# Designing a minibinder against DinB

A phenylalanine on a strand of the target, met by two binder phenylalanines and a proline, is the most distinctive residue of this site. The target is the damage-inducible protein DinB from Paenibacillus, or possibly one domain of it, and the binder has 75 residues.

Target sequence: MDTLFRMNWQLRDSWFVWCENVPQIELSAAREGGHGTILQTLFHIVDMEQSWMRSFAGRAEHHFHYEDYADLDAIMALSDRCRPFIEDVIKAWGPEKDQEAFSLFGADGRQIETTCGTAIRYVASHEIYHLGQLSMWARQLGYEPVEMSLLLTDPFGLRRPSKAKGRSRQR

Starting binder: KRRRFLFDLYHGDRYFRFLFVVDDDDDDDDGGEARVTLSYYDFALGRDVERTYEAPRGDVTPANFRALARAIAAR

Co-folded model of the target and the binder:
């Protein structure tokens, strides 16, 4: 579990850098699919992850409101602010946690019986799904998308920074 | 064993999420009491609320949890 979330966070942080090079009007423009805009989709990724992690920790659920985070810097800061708590939840994830029952009762009357193990894998997969939508929009806008190969992430922190070409961080 | 019951519901324009966490001791095979931790955002207080209580196993049901969640949402 830990490795998959670290791979996701490296990709997410690369998408944040990508967004810094795109005019704000394009980040806020209405689009087909996802959560309607690039910013809303990124916000949803961050908010959904933290909300599920609170549920796994047995804490009160809280959803942030996009209206309070409707710019890139605010979404980036929210992501950074939530990450230490999420790391603690994953670090505490023992072998038996995967088998703990999780029942969902939707407002529409839908009932889902699942486990914490299935749910946390859904959370990880949900981000990858939405980052794929960003790749489609980036191509439609004529930008080079973020490299999405998980094989190029460094979840174990084994690569050393190089002297290459103006950027010294790989987040 | 630990079980999580998450209820989404609306009351007016307010959207609530109630998390019930049930902790059963392995020594209580015959259905004594279970420990229940209820968590939700309280709009009246403007903060997260967490309460822990004991309930007979017969009362640890989705129907009872939903009824409590609805009662809290309506206040």
């Amino acid at each position: 579990m830990d490795t998959l979330f670290r791979m996701n966070w490296q990709l997410r942080d690369s998408w944040f850098v990508w967004c810094e090079n795109v005019p704000q009007i394009e980040l806020s423009a209405a689009r087909e699919g996802g959560h309607g805009t690039i910013l809303q989709t990124l916000f949803h990724i961050v908010d959904m992850e933290q909300s599920w992690m609170r549920s796994f920790a047995g804490r009160a659920e809280h959803h942030f409101h996009y209206e309070d985070y409707a710019d890139l810097d605010a979404i980036m800061a929210l992501s950074d602010r939530c990450r230490p708590f999420i790391e603690d939840v994953i670090k505490a994830w023992g072998p038996e946690k995967d088998q703990e029952a999780f029942s969902l009762f939707g407002a529409d009357g839908r009932q889902i019986e699942t486990t914490c193990g299935t749910a946390i894998r859904y959370v990880a997969s949900h981000e990858i799904y939405h980052l794929g939508q960003l790749s489609m929009w980036a191509r439609q806008l004529g930008y080079e998308p973020v490299e999405m190969s998980l094989l190029l992430t460094d979840p174990f922190g084994l690569r050393r920074p190089s002297k290459a070409k103006g950027r010294s961080r790989q987040r | 064993k630990r079980r999580r019951f998450l209820f989404d519901l609306y009351h007016g324009d307010r959207y609530f999420r109630f998390l019930f966490v049930v902790d059963d001791d392995d020594d209580d095979d015959d259905g004594g009491e279970a420990r229940v931790t209820l968590s939700y955002y309280d709009f009246a207080l403007g903060r997260d609320v967490e309460r822990t209580y004991e309930a007979p196993r017969g009362d640890v049901t989705p129907a009872n949890f939903r009824a409590l969640a609805r009662a809290i949402a309506a206040r």

The binder's first strand pairs, backbone to backbone, with DinB from Ala101 to Ala107, a stretch that includes that phenylalanine, Phe105. Its other strands meet the target's helix and loop between Arg54 and His63.

All structures and outcomes here come from comparing computed models of the complex, and none has been measured. Each step is judged against the parent sequence, the best design up to that point.

## 1. Leu6 to Asn

True or false: changing the binder's Leu6 to Asn strengthens predicted binding.

Prediction: False; binding gets far weaker. Leu6, in the first strand, rests against target Glu61, Phe102 and Leu104 while its backbone pairs with Ser103 and Phe105. With Asn, no reliable complex emerges, probably because a polar amide suits this largely hydrophobic patch poorly.

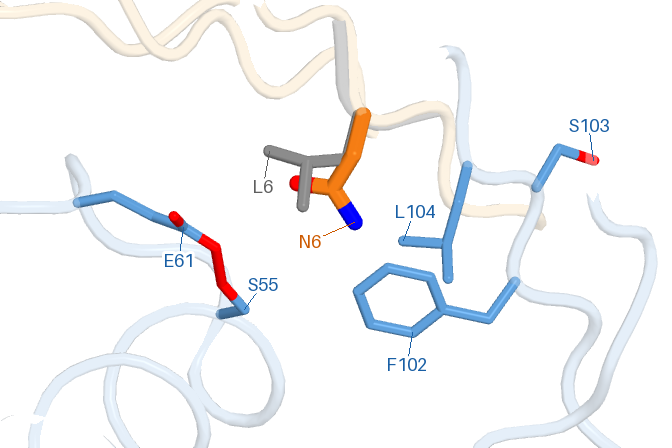
Leu6 to Asn overlaid on the parent pose, with the old side chain gray, the new one orange, and target Ser55, Glu61, Phe102, Ser103 and Leu104 blue. The close-ups each come from a single predicted structure, whose polar contacts are dashed; the text goes by what most predictions agree on, which may be fewer bonds.

## 2. Phe7 to Leu, Leu9 to Tyr

Up, down, or flat: modelled binding after changing Phe7 to Leu and Leu9 to Tyr?

Prediction: Down, sharply. In the parent's first strand, Phe7 lies against target Phe105, while Leu9 only grazes Ala107. The variant cannot be placed with confidence. Losing the aromatic pairing is a plausible cause, but the two replacements are not separated.

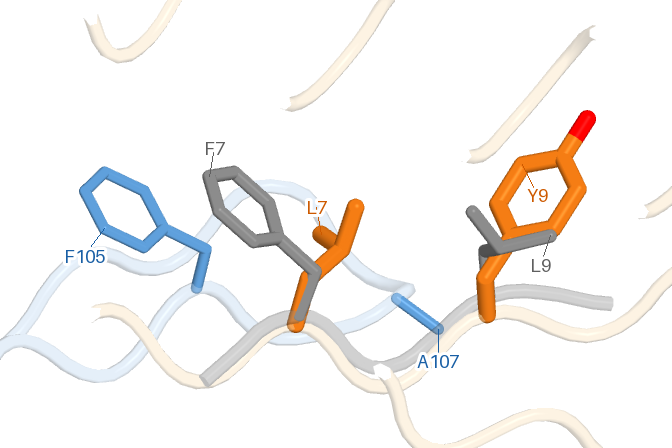
Phe7 to Leu and Leu9 to Tyr on the parent pose, with target Phe105 and Ala107.

## 3. Phe7 to Asn, Tyr40 to Phe

Would changing Phe7 to Asn and Tyr40 to Phe hurt the binder's predicted grip?

Prediction: Yes, it would weaken binding greatly. The ring that meets target Phe105 is again gone, and the binding mode becomes uncertain. Binder Tyr40, in the third strand, hardly reaches target Ala60, so position 7 is the likelier cause.

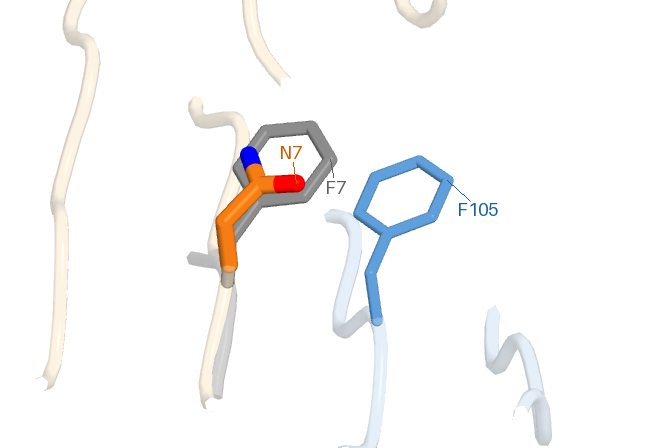
Phe7 to Asn on the parent pose, beside target Phe105.

## 4. Arg4 to Asn, Tyr10 to Ala

True or false: changing Arg4 to Asn and Tyr10 to Ala strengthens computed binding.

Prediction: True, binding improves greatly, and this variant becomes the parent sequence. Arg4, in the first strand, forms a salt bridge with target Glu100 and hydrogen bonds to the Ser55 and Phe56 backbone, but it sits near the target's positively charged Lys97. Asn4 instead hydrogen bonds to Glu100 and the Ala101 backbone, keeping the strand pairing and the contact with Phe102.

Further along the strand, Ala10 gives up most of Tyr10's contact with target Ala107. Binder Tyr15 now meets that residue, and binder Arg2 gains a salt bridge to Glu100. Relief of charge repulsion may contribute, although neither replacement can be credited alone.

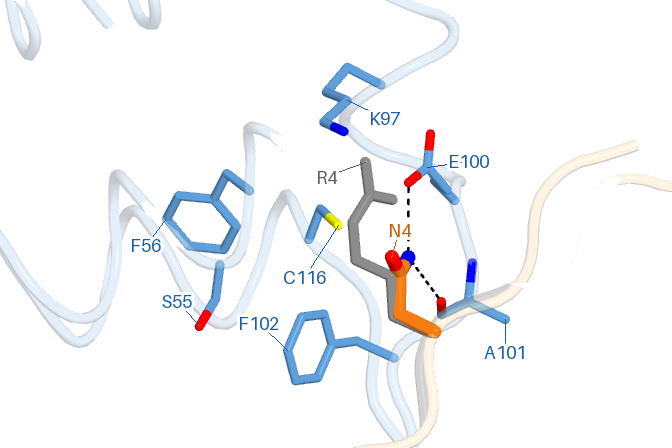
Arg4 to Asn, with target Ser55, Phe56, Lys97, Glu100, Ala101, Phe102 and Cys116.

## 5. Arg3 to Gln, Asp48 to Glu

Up, down, or flat: expected binding after changing Arg3 to Gln and Asp48 to Glu?

Prediction: Flat, so the parent sequence stays. Either residue at position 3 only brushes target Ala101. In this parent, fourth-strand Asp48 skims target Glu61 and His62, and Glu48 is similarly loose against Arg54, Ala60 and His62. There seems little to gain or lose.

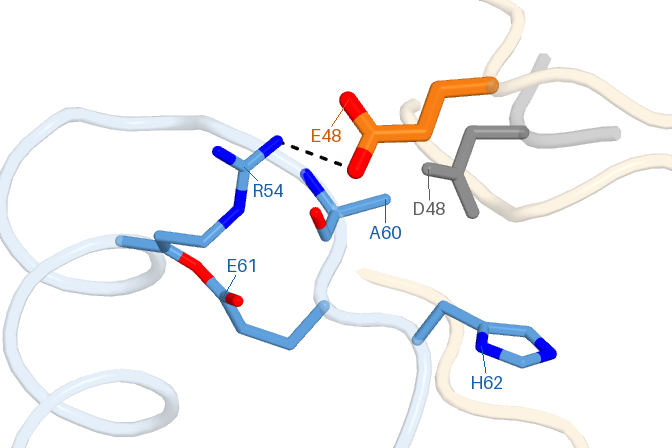
Asp48 to Glu, with target Arg54, Ala60, Glu61 and His62.

## 6. Leu19 to Tyr, Arg66 to Asn

Would changing Leu19 to Tyr and Arg66 to Asn hurt the modelled grip?

Prediction: Yes, it would weaken binding severely. Leu19, in the second strand, nestles against target Ser55, Gly58, Arg59 and Ala60; Tyr keeps only the first two. Position 66, in the binder's helix, loses a faint contact with target Phe105.

Elsewhere, binder Phe5 and Tyr15 lose their packing against Phe105 and Ala107, and Arg17 loses its hydrogen bond to target His63. The larger ring may shift the binder's sheet, though its effect is not isolated.

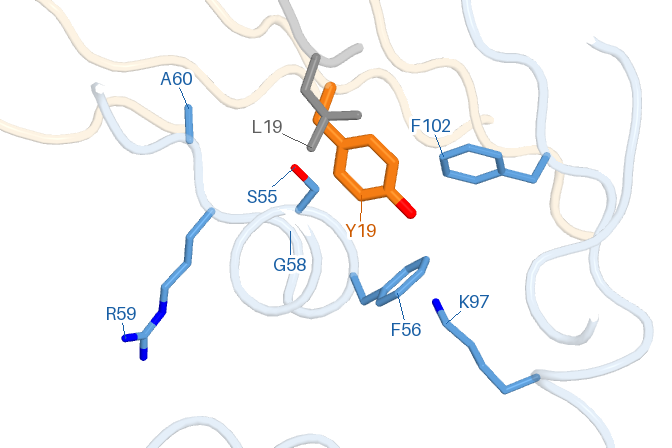
Leu19 to Tyr, with target Ser55, Phe56, Gly58, Arg59, Ala60, Lys97 and Phe102.

## 7. Leu19 to Trp, Tyr40 to Phe

True or false: changing Leu19 to Trp and Tyr40 to Phe strengthens predicted binding.

Prediction: False; binding gets much weaker. Trp19 keeps target Ser55 and reaches Phe102 but leaves the loop from Gly58 to Ala60, while position 40 remains marginal. The salt bridge from binder Arg2 to Glu100 disappears, as do Tyr15's packing against Ala107 and Arg17's hydrogen bond to target Ser51. Excess bulk at position 19 again seems a reasonable explanation.

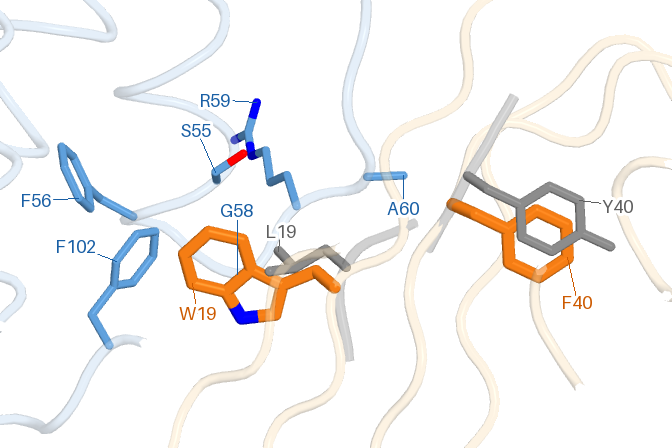
Leu19 to Trp and Tyr40 to Phe, with target Ser55, Phe56, Gly58, Arg59, Ala60 and Phe102.

## 8. Phe7 to Gln

Up, down, or flat: computed binding after changing Phe7 to Gln?

Prediction: Down, by a wide margin. Gln7 hydrogen bonds to the backbone of target Phe105 but no longer packs against it, and binder Asp8 loses its backbone bond to Ala107. This lone replacement suggests that a new hydrogen bond cannot make up for the aromatic contact.

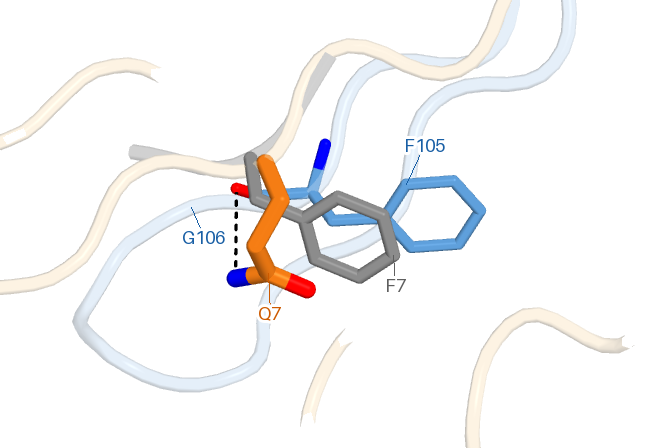
Phe7 to Gln, with target Phe105 and Gly106.

## 9. Leu19 to Asp, Asp48 to Tyr

Would changing Leu19 to Asp and Asp48 to Tyr hurt the expected grip?

Prediction: Yes, it would weaken binding drastically, leaving no dependable model of the complex. Putting a carboxylate where Leu19 covers target Ser55 and the adjoining loop probably carries a cost in shed water. Binder Asp48 has only light contacts in the parent, but its replacement may also matter.

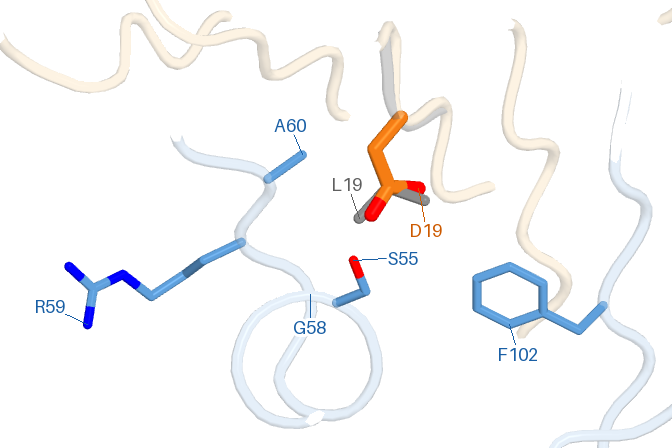
Leu19 to Asp on the parent pose, with target Ser55, Gly58, Arg59, Ala60 and Phe102.

## 10. Tyr15 to Val

True or false: changing Tyr15 to Val strengthens modelled binding.

Prediction: False; binding is essentially unchanged, and Tyr15 stays. This second-strand tyrosine leans on target Ala107, whereas Val makes no lasting contact. Packing at this end of the interface appears dispensable.

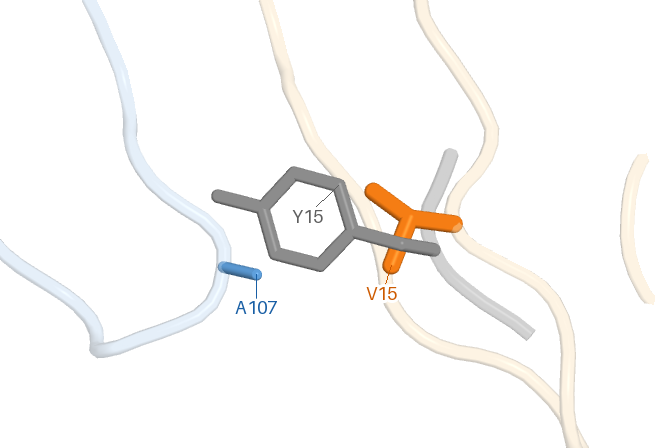
Tyr15 to Val, with target Ala107.

## 11. Asn4 to Val

Up, down, or flat: predicted binding after changing Asn4 to Val?

Prediction: Down, steeply, with no trustworthy placement of the binder. Valine generally suits strands, but its side chain cannot make Asn4's hydrogen bonds to target Glu100 and the Ala101 backbone. Those polar contacts probably matter more here than strand preference.

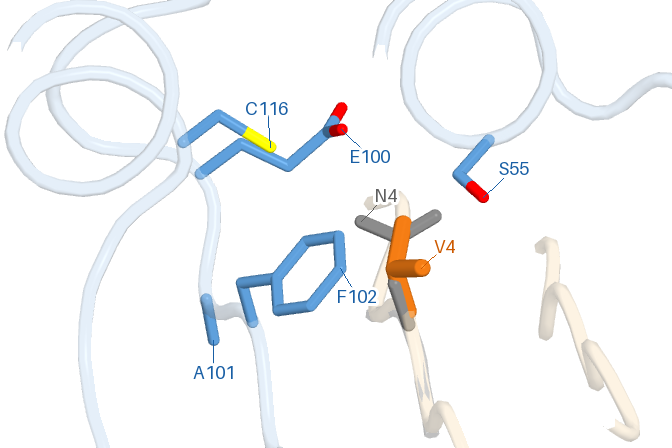
Asn4 to Val, with target Ser55, Glu100, Ala101, Phe102 and Cys116.

## 12. Ser39 to Ala

Would the Ser39 to Ala variant hurt the computed grip?

Prediction: No, it would improve it, and this variant becomes the parent sequence. In the third strand, Ser39 rests on target Ala60, while Ala39 meets both Arg59 and Ala60. Dropping the hydroxyl may let a small nonpolar side chain sit more comfortably against the loop.

The gain comes despite losing binder Arg17's hydrogen bond to target Ser51 and Asp8's backbone bond to Ala107, so neither seems essential.

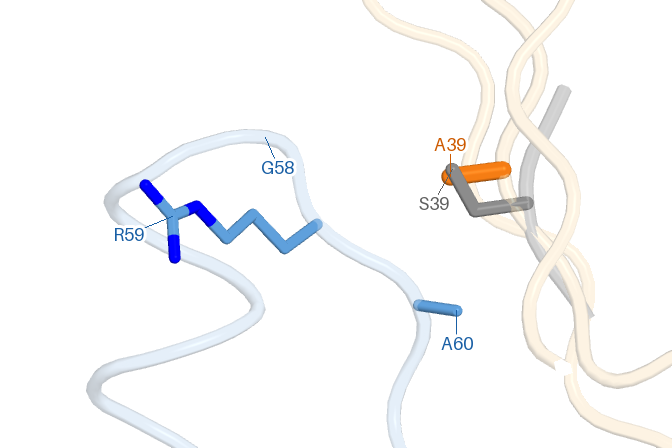
Ser39 to Ala, with target Gly58, Arg59 and Ala60.

## 13. Asn4 to Lys, Tyr40 to Asn

True or false: changing Asn4 to Lys and Tyr40 to Asn strengthens expected binding.

Prediction: False; binding gets far weaker, and no convincing complex forms. Lys removes the amide that bonds to target Glu100 and Ala101 and may restore repulsion with target Lys97. Tyr40 scarcely meets DinB, but replacing it could disturb the binder's own sheet, so the cause remains open.

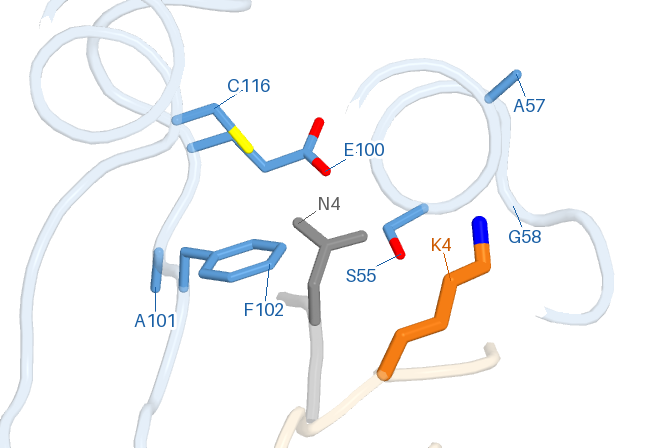
Asn4 to Lys, with target Ser55, Ala57, Gly58, Glu100, Ala101, Phe102 and Cys116.

## 14. Pro56 to Arg

Up, down, or flat: modelled binding after changing the binder's Pro56 to Arg?

Prediction: Flat, and the replacement is not kept. Neither residue at this fourth-strand position engages DinB consistently. Binder Arg17 stops packing against target His63, at no apparent cost.

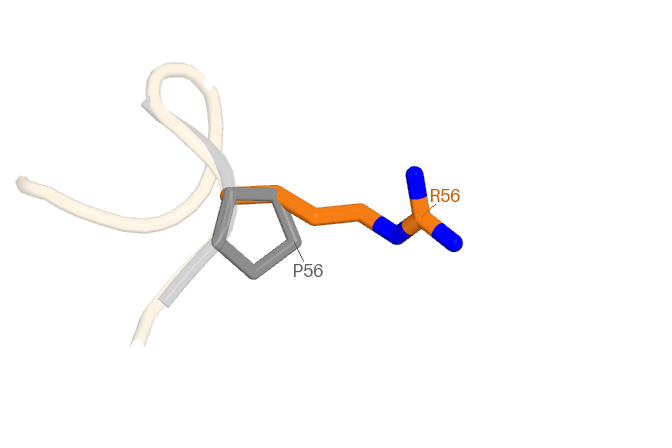
Pro56 to Arg, with no target residue near enough to draw.

## 15. Leu19 to Tyr, Ala39 to Glu

Would changing Leu19 to Tyr and Ala39 to Glu hurt the predicted grip?

Prediction: Yes, it would weaken binding greatly. In the parent, Leu19 covers target Ser55 and Gly58, and Ala39 covers Arg59 and Ala60. Two larger side chains may crowd this loop, but the variant's position is too uncertain to tell.

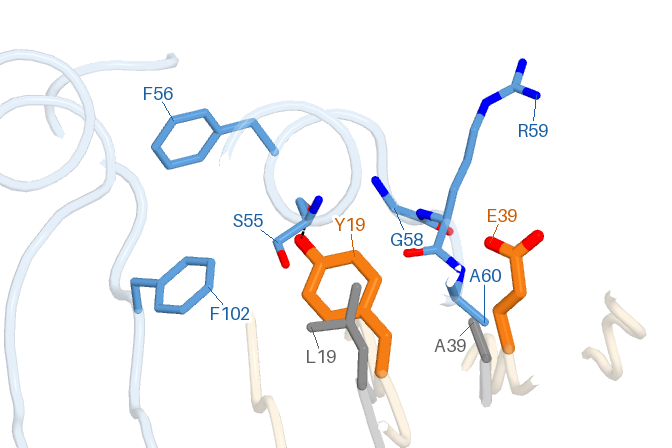
Leu19 to Tyr and Ala39 to Glu, with target Ser55, Phe56, Gly58, Arg59, Ala60 and Phe102.

## 16. Phe7 to Asp, Asp8 to Trp

True or false: changing Phe7 to Asp and Asp8 to Trp strengthens computed binding.

Prediction: False; binding gets much weaker, with no clear docking arrangement. Phe7 normally packs against target Phe105, while Asp8 pairs with that residue's backbone and lies against Gly106 and Ala107. Given step 8, losing the Phe7 ring could be enough, leaving the effect of Trp8 unknown.

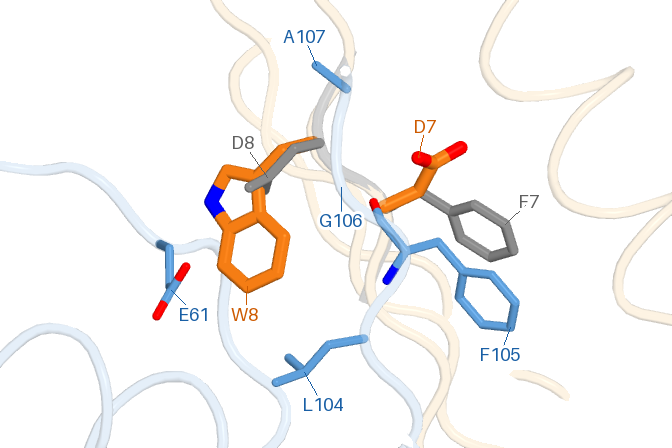
Phe7 to Asp and Asp8 to Trp on the parent pose, with target Glu61, Leu104, Phe105, Gly106 and Ala107.

## 17. Arg3 to Trp, Asp8 to Leu

Up, down, or flat: expected binding after changing Arg3 to Trp and Asp8 to Leu?

Prediction: Down, heavily, and the binder has no well-defined place on DinB. Arg3 has only a glancing contact with target Ala101, whereas Asp8 sits against Gly106 and Ala107. That points tentatively to position 8, although a bulky Trp3 could also disrupt the first strand.

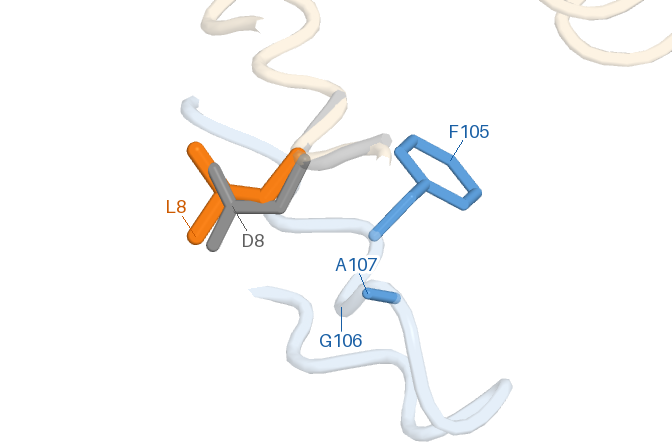
Asp8 to Leu on the parent pose, with target Phe105, Gly106 and Ala107.

## 18. Asp8 to Ile, Arg14 to Leu

Would changing Asp8 to Ile and Arg14 to Leu hurt the modelled grip?

Prediction: Yes, it would weaken binding severely, again without a reliable complex. Second-strand Arg14 has no persistent contact with DinB, so suspicion falls on position 8. A short polar side chain may suit the end of the paired strand near target Gly106, though the contacts do not show why.

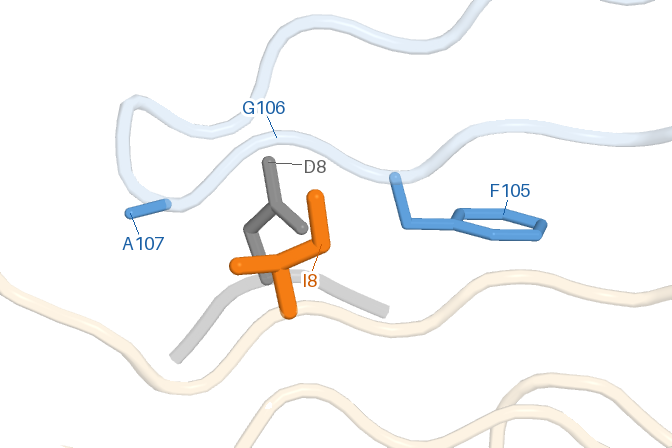
Asp8 to Ile on the parent pose, with target Phe105, Gly106 and Ala107.

## What DinB wants from a binder

The best design comes from step 12 and carries Arg4 to Asn, Tyr10 to Ala and Ser39 to Ala. It is predicted to bind far better than the starting binder, with a confidently modelled interface.

Final binder: KRRNFLFDLAHGDRYFRFLFVVDDDDDDDDGGEARVTLAYYDFALGRDVERTYEAPRGDVTPANFRALARAIAAR

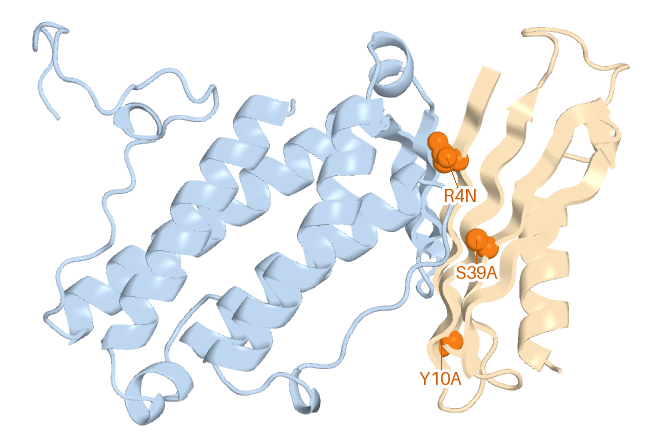
The final complex, with the target pale blue, the binder pale orange and side chains that differ from the start as orange spheres.

The predictions favor a first strand that pairs with target Ala101, Ser103 and Phe105. Single replacements support three side chains along it: an Asn4 amide for target Glu100 and Ala101, a hydrophobic Leu6 for Phe102 and Leu104, and an aromatic Phe7 for Phe105. Against the target from Ser55 to Ala60, they favor a small nonpolar Ala39 and a medium aliphatic Leu19. Asp8 also looks worth keeping, although it and Leu19 are only ever replaced alongside another residue.

Salt bridges from binder Arg2, Arg17 and Asp48 to target Glu100, Glu61 and Arg54 complete the modelled interface, but their individual value is untested. Binder positions 15 and 56 tolerate the replacements tried.

The predictions argue most directly against polar amides at binder positions 6 and 7 and valine at position 4. More tentatively, they favor avoiding long positive side chains at 4, large hydrophobic ones at 8, rings or acids at 19, and a long acid at 39.